# Antibody Fv designs against a DUF3299 domain-containing protein

The target was a DUF3299 domain-containing protein from Gammaproteobacteria.

Target sequence: MIRIAHLSAMLIFFSLNSIVNAVASGYKATEEDFVRWENAWDSLIPPGTYDFVPKDFHFELLFNPTFQSQLDEAGKVIDPSLEGQSVEIAGFMVPIEVRGEKVSQFLLVPEAGQCIHVPPPPLNQTLLVDTTTAPTPLRDLYQPIIVSGRLSVGSQSFDIADSGYSLVASEITTLNLGEDMIPVVPGADGDR

Starting Fv, numbered sequentially along each chain: VH: DVQLKQSGSSLVQPSQSLSVTCTVSGFSLNVYAVHWVRQSPGKGLEWLGVINRHDIRLYNAAFISRLSITKDNSKSQVFFKMNSLQARDTAIYYCARDLRPLRFSGDMLYWGQGTSVTVSS VL: DIQVTQTPSSLSASLGGKVTITCKTSQDISDNLAWYQHKPGKGPRLLIHYASILQPGIPSRFSGSGSGRDYSFSISNLEPEDIATYYCLQTSREPTFGGGTKLEIK

Nothing here was measured: all structures and binding outcomes are computed predictions.

## The heavy-chain loops and light-chain position 50

Design 1 combined heavy-chain H54→K and F104→L, and the predicted verdict was essentially unchanged binding. K54 kept the histidine's backbone hydrogen bond to target K55 and added a salt bridge to target D42. L104 lay against target I12 and F14 and formed a backbone hydrogen bond with F13, whereas F104 had had no steady partner. The Fv also shifted, and light-chain Y50 left target P186, which may have offset these additions. The starting Fv remained the incumbent.

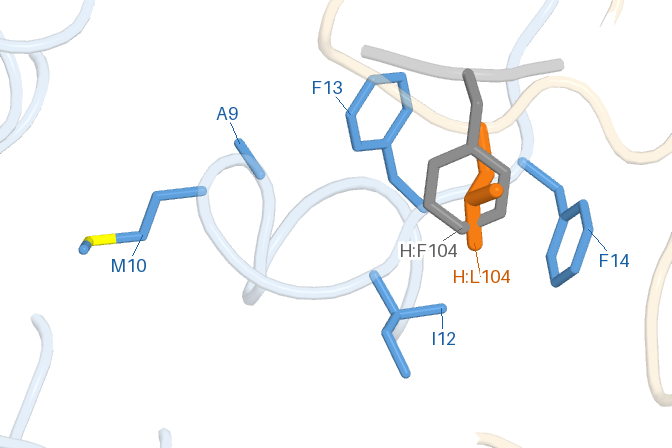
Heavy-chain F104→L beside target I12, F13 and F14, with the old side chain in gray, the new one in orange and target residues in blue. These views use one predicted model apiece and draw its polar contacts as dashes; the text goes by what most predictions agree on, which may be fewer bonds.

Design 2 carried heavy-chain I56→V and light-chain Y50→Q, with a predicted effect unfavorable for binding. I56 had only grazed target K55 and F57, while Y50 had rested on target P186. The variant could not be placed reliably and was dropped. Aromatic rings stack well on proline, so losing the tyrosine was one plausible cause.

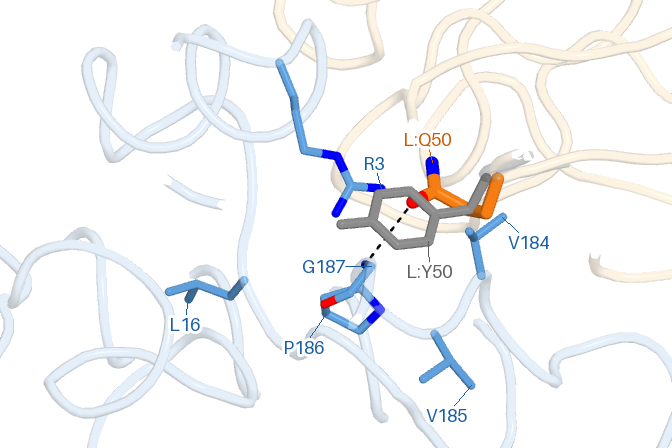
Light-chain Y50→Q near target V185, P186 and G187.

Design 3, with heavy-chain Y32→W and H54→K, was predicted to be a better binder than the incumbent. Y32 had brushed target E31, D180 and M181, whereas W32 hydrogen-bonded to E31. K54 retained the backbone bond to target K55 and formed salt bridges with target E38 and D42, acidic helix residues well suited to a lysine. In the adjusted pose, heavy-chain P101 reached target F34, while heavy-chain R53 and R103 lost their bridges to D42 and E38, respectively. Neither replacement was tested alone, and both were carried forward.

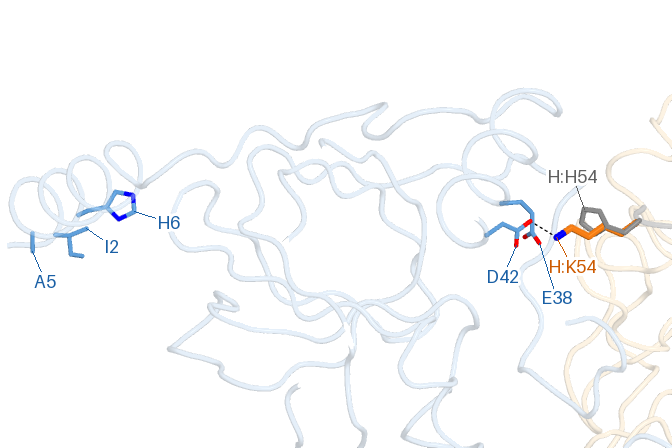
Heavy-chain H54→K near target E38 and D42.

For design 4, comprising heavy-chain L99→M and R100→L with light-chain Y50→F, the computed call was weakened binding relative to the incumbent. The Fv moved somewhat, and M99 met target P183, where L99 had had no steady contact. L100 skimmed target M181 instead of V184 and P186, and F50 lost the tyrosine's faint contact with target V185. Changes this marginal did not explain the decline. The replacements were discarded.

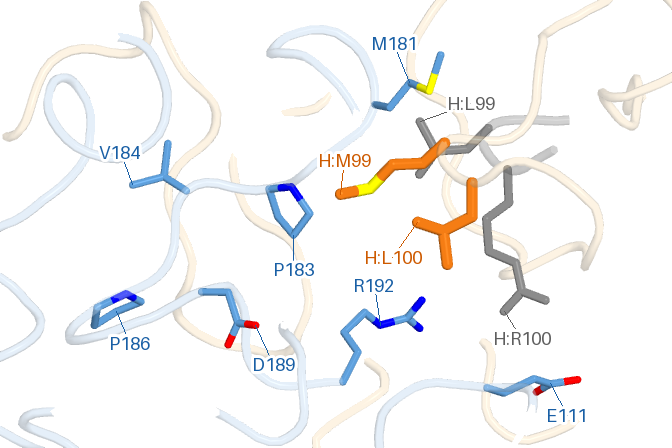
Heavy-chain R100→L and L99→M near target E111, M181, P183 and P186.

## CDR-H2 and the surrounding loops

Design 5 introduced heavy-chain Y59→V and Y110→N, and the predicted verdict was greatly reduced binding. Y59 had lain against target D56, hydrogen-bonded to it and paired its backbone with that of target F57. Y110 had had no steady target contact. No reliable complex emerged, and the incumbent stood. Valine lacks tyrosine's reach and hydroxyl, which may have loosened the hold on D56, although Y110→N could also have disturbed the Fv itself.

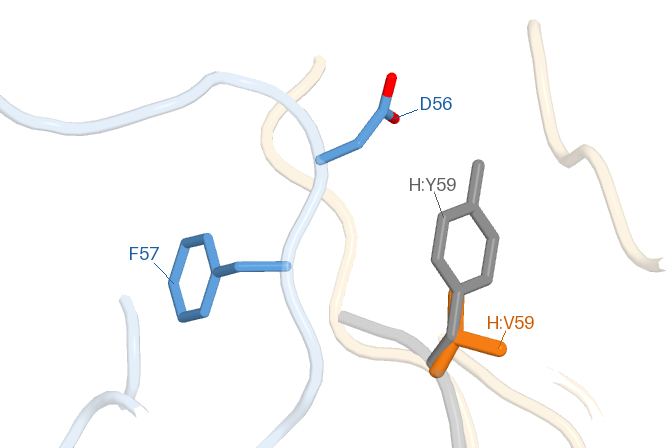
Heavy-chain Y59→V beside target D56 and F57, with the variant laid onto the earlier design's pose.

In design 6, heavy-chain V31→A and D55→K with light-chain N32→P had a strongly unfavorable predicted effect. V31 had sat against target E31, while D55 and N32 had lightly touched target K55 and P186, respectively. The variant's position was uncertain, and it was set aside. A smaller side chain at E31, a positive charge near the target's lysine and a proline constraining CDR-L1 were all possible causes.

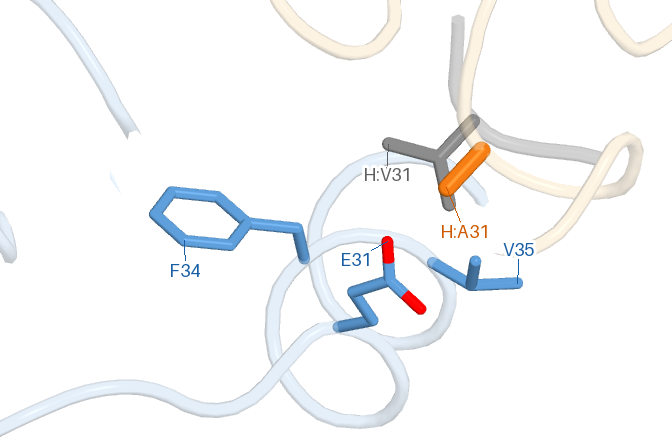
Heavy-chain V31→A near target E31, F34 and V35.

Design 7 paired heavy-chain L58→I with light-chain I53→R and was expected to bind the target better than the incumbent. I58 preserved the leucine's contacts with target F57 and F59 and added H58, placing a branched hydrophobic group against this aromatic stretch. Light-chain I53 had lacked a steady partner, but the longer, polar R53 reached target G190 and hydrogen-bonded to its backbone. As the Fv shifted, heavy-chain R100 gained a salt bridge to target D189. The pair was retained, with the individual contributions unresolved.

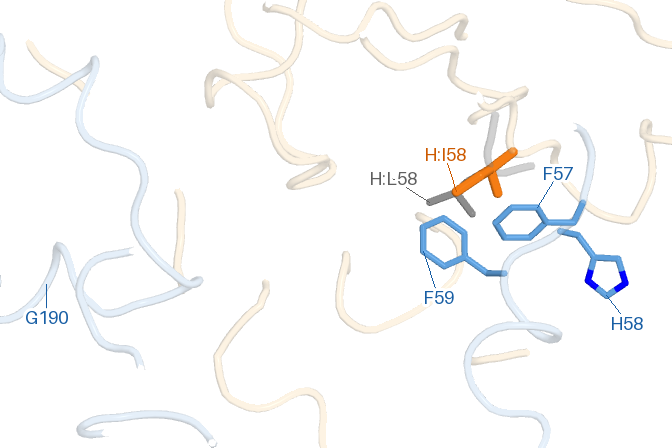
Heavy-chain L58→I near target F57, H58 and F59.

For design 8, heavy-chain S28→H and R100→A, the prediction was weaker binding than the incumbent's. H28 kept the serine's backbone hydrogen bond to target E31 and also leaned against that residue, and a change in position brought light-chain P56 onto target I182. A100, however, only grazed target L16 and could not reproduce the arginine's salt bridge to target D189, a loss that may have outweighed the new contacts. Neither replacement was kept.

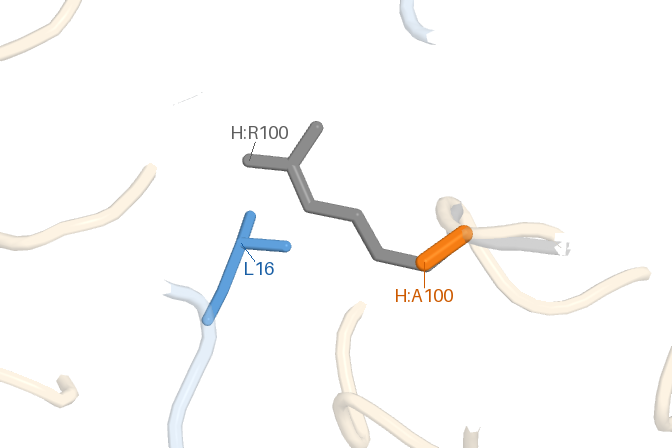
Heavy-chain R100→A near target L16, with the old binder laid onto the new pose.

Design 9 contained heavy-chain R57→H and L102→Y, and the computed verdict was sharply reduced binding. R57 had formed backbone hydrogen bonds with target K55 and F57 and a salt bridge with D56, while L102 had rested on target F34. The variant had no dependable placement and was abandoned. A shorter, mostly neutral histidine would be a poor substitute in the salt bridge, and tyrosine may have been too bulky beside F34.

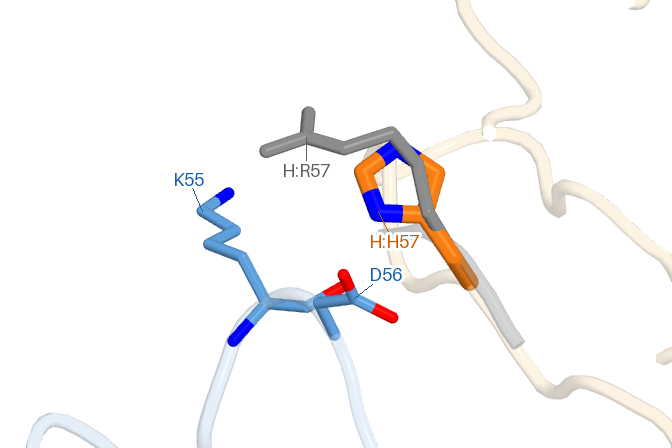
Heavy-chain R57→H beside target K55 and D56.

Design 10 brought together heavy-chain I56→D and light-chain Y50→H and S92→I, with an unfavorable predicted effect on binding. D56 traded the isoleucine's contact with target F57 for a salt bridge to target K55. H50 lost the tyrosine's contacts with target P186 and G187, and position 92 went from brushing target F63 to brushing A5. The shifted pose restored the heavy-chain R53 and R103 bridges to target D42 and E38, but broke that of R100 to D189. Heavy-chain I64 and light-chain P95 also left target F57 and F59, respectively. The new charge pairs apparently did not make up for these losses, and the incumbent was kept.

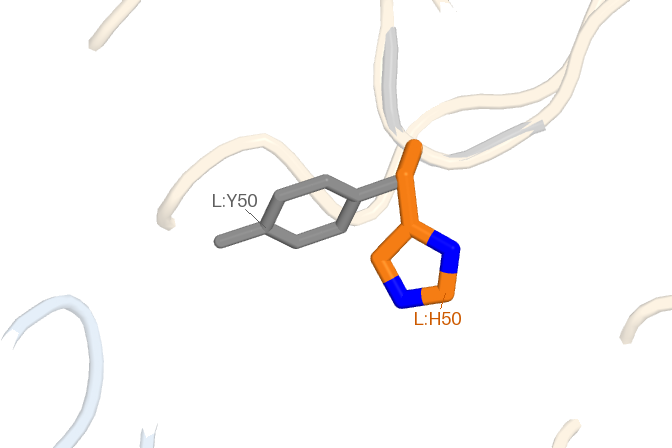
Light-chain Y50→H, with the old binder laid onto the new pose and no target residue close enough to be drawn.

Design 11, with heavy-chain R57→P and light-chain R93→Y, was modelled as a far worse binder than the incumbent. Y93 lay against target F63 as the arginine had, but the Fv adopted a different pose. P57 retained neither the backbone bonds to target K55 and F57 nor the salt bridge to D56. Proline has no charge and no backbone NH to donate, making it the likelier cause. The design was not pursued.

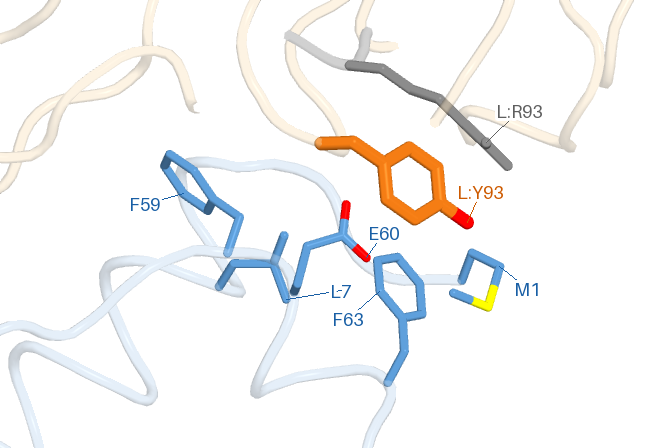
Light-chain R93→Y near target F59, E60 and F63.

## CDR-H3, CDR-H2 and the target's helices

For design 12, heavy-chain P101→D and F104→R with light-chain R53→S, the computed call was weakened binding. D101 gave up the proline's contacts with target F34 and M181. R104 left the phenylalanine's place on target F59 and approached the like-charged target R3. S53 merely skimmed target V185, without the arginine's bond to G190. As the Fv moved, heavy-chain R53 gained a bridge to target D42 and R100 lost its own to D189. Exchanging nonpolar contacts for unpaired charges probably contributed, and the incumbent remained.

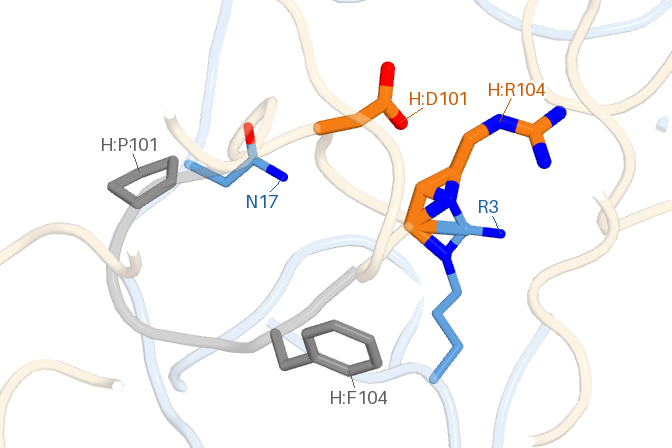
Heavy-chain F104→R and P101→D with target R3 and N17, the old binder being laid onto the new pose.

Design 13 combined heavy-chain N52→D and L102→V with light-chain S92→E, and the predicted verdict was improved binding. V102 kept the leucine's contact with target F34 and added E38, suggesting that a compact side chain fitted this helix well. Position 52 had no steady target contact before or after, and position 92 only grazed the target, at S8 rather than F63. The Fv took up a different pose, so these small local changes could not fully explain the gain. All three replacements entered the incumbent.

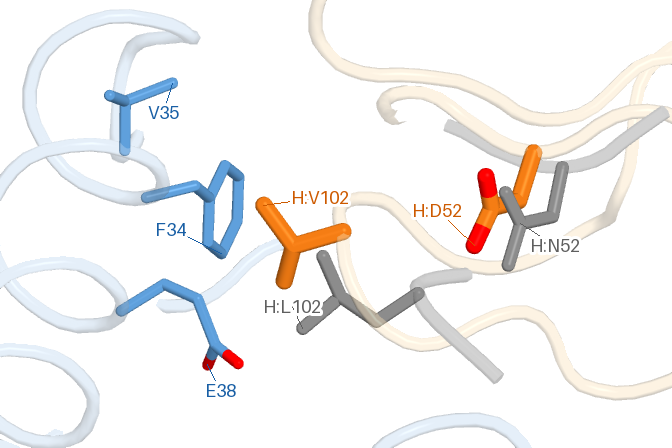
Heavy-chain L102→V and N52→D, with target F34, V35 and E38.

In design 14, heavy-chain K54→D, F104→I and S105→L were predicted to be highly unfavorable for binding. D54 kept the backbone bond to target K55, but put a negative charge beside target D42, the lysine's salt-bridge partner. With some movement of the Fv, position 104 brushed target F13 instead of M10, and L105 settled on target L16, whereas the serine had skimmed L11. Repulsion at D42 was the most plausible explanation. The variant was dropped.

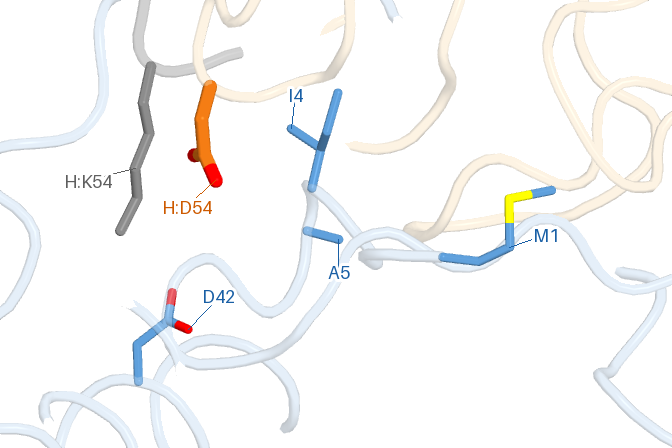
Heavy-chain K54→D near target I4, A5 and D42.

Design 15, carrying heavy-chain S28→R and V102→K, was expected to be a poorer binder than the incumbent. R28 preserved the backbone bond to target E31 and added contact with that residue. K102 lay against target F34 and E38, as valine had, without forming a salt bridge. In the shifted pose, light-chain Y50 met target P186, heavy-chain R53 switched from target D42 to E38, and heavy-chain R103 lost its bridge to E38. The lysine may have disturbed an already well-paired acidic patch. The incumbent was unchanged.

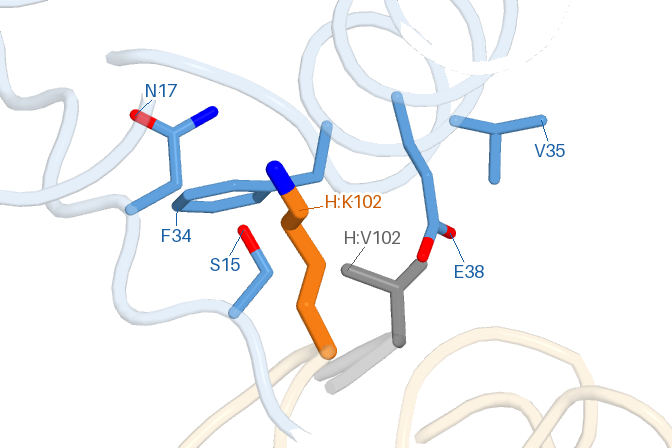
Heavy-chain V102→K near target F34, V35 and E38.

For design 16, heavy-chain I56→P and I58→L with light-chain R53→Y, the computed call was binding about equal to the incumbent's. P56 contacted target I4 in place of K55 and F57, while L58 held target F57, H58 and F59 and added I2. Light-chain R53 had by then lain against target F14 and bonded to its backbone, whereas Y53 only grazed target I19. The Fv shifted, bringing heavy-chain R100 onto target L16 and costing heavy-chain K54 its backbone bond to target K55. Gains and losses seemed to cancel, and the incumbent was retained.

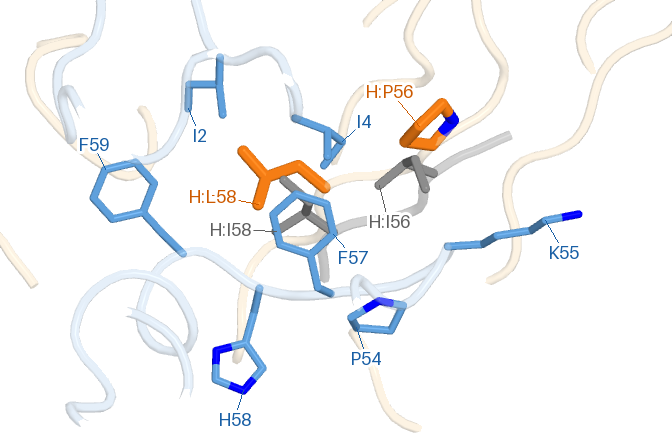
Heavy-chain I58→L and I56→P near target I2, I4, F57, H58 and F59.

## The resulting Fv

Design 13 was the best overall, with a confidently modelled interface and far better predicted binding than the starting Fv. It carried heavy-chain Y32→W, N52→D, H54→K, L58→I and L102→V, and light-chain I53→R and S92→E.

Its sequence: VH: DVQLKQSGSSLVQPSQSLSVTCTVSGFSLNVWAVHWVRQSPGKGLEWLGVIDRKDIRIYNAAFISRLSITKDNSKSQVFFKMNSLQARDTAIYYCARDLRPVRFSGDMLYWGQGTSVTVSS VL: DIQVTQTPSSLSASLGGKVTITCKTSQDISDNLAWYQHKPGKGPRLLIHYASRLQPGIPSRFSGSGSGRDYSFSISNLEPEDIATYYCLQTEREPTFGGGTKLEIK

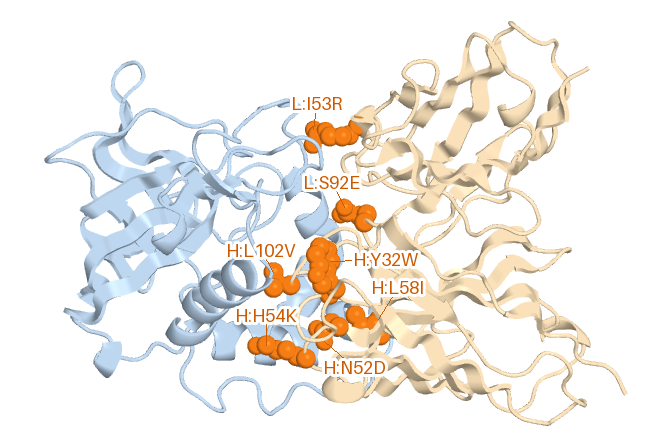
The whole final complex, with the target in pale blue, the binder in pale orange and side chains that differ from the start as orange spheres.

## What the target wants from a binder

Because replacements were always made in groups, the preferences at single positions are inferences.

Along the target's K55–F59 stretch, the predictions favored backbone pairing by heavy-chain R57 and Y59, with their side chains engaging target D56. The neighboring aromatic residues suited an aliphatic isoleucine or leucine at heavy-chain 58, supported by heavy-chain I56 and I64. Light-chain R93 and E94 extended the coverage over target F59 and F63.

At the target's acidic residues, the predictions favored positive charge: heavy-chain R53 and K54 at D42, R103 at E38 and E111, and R100 at E111. Target F34 suited compact nonpolar residues, heavy-chain P101 and V102, while target E31 accepted hydrogen bonds from heavy-chain W32 and the S28 backbone.

The predictions disfavored designs with an acid at heavy-chain 54, charges at heavy-chain 101 or 102, or tyrosine at 102, and those that removed heavy-chain R57, Y59 or R100 or light-chain Y50. Contacts with the target's terminal segments varied from pose to pose, making them a less dependable basis for design than its central loop and acidic helix.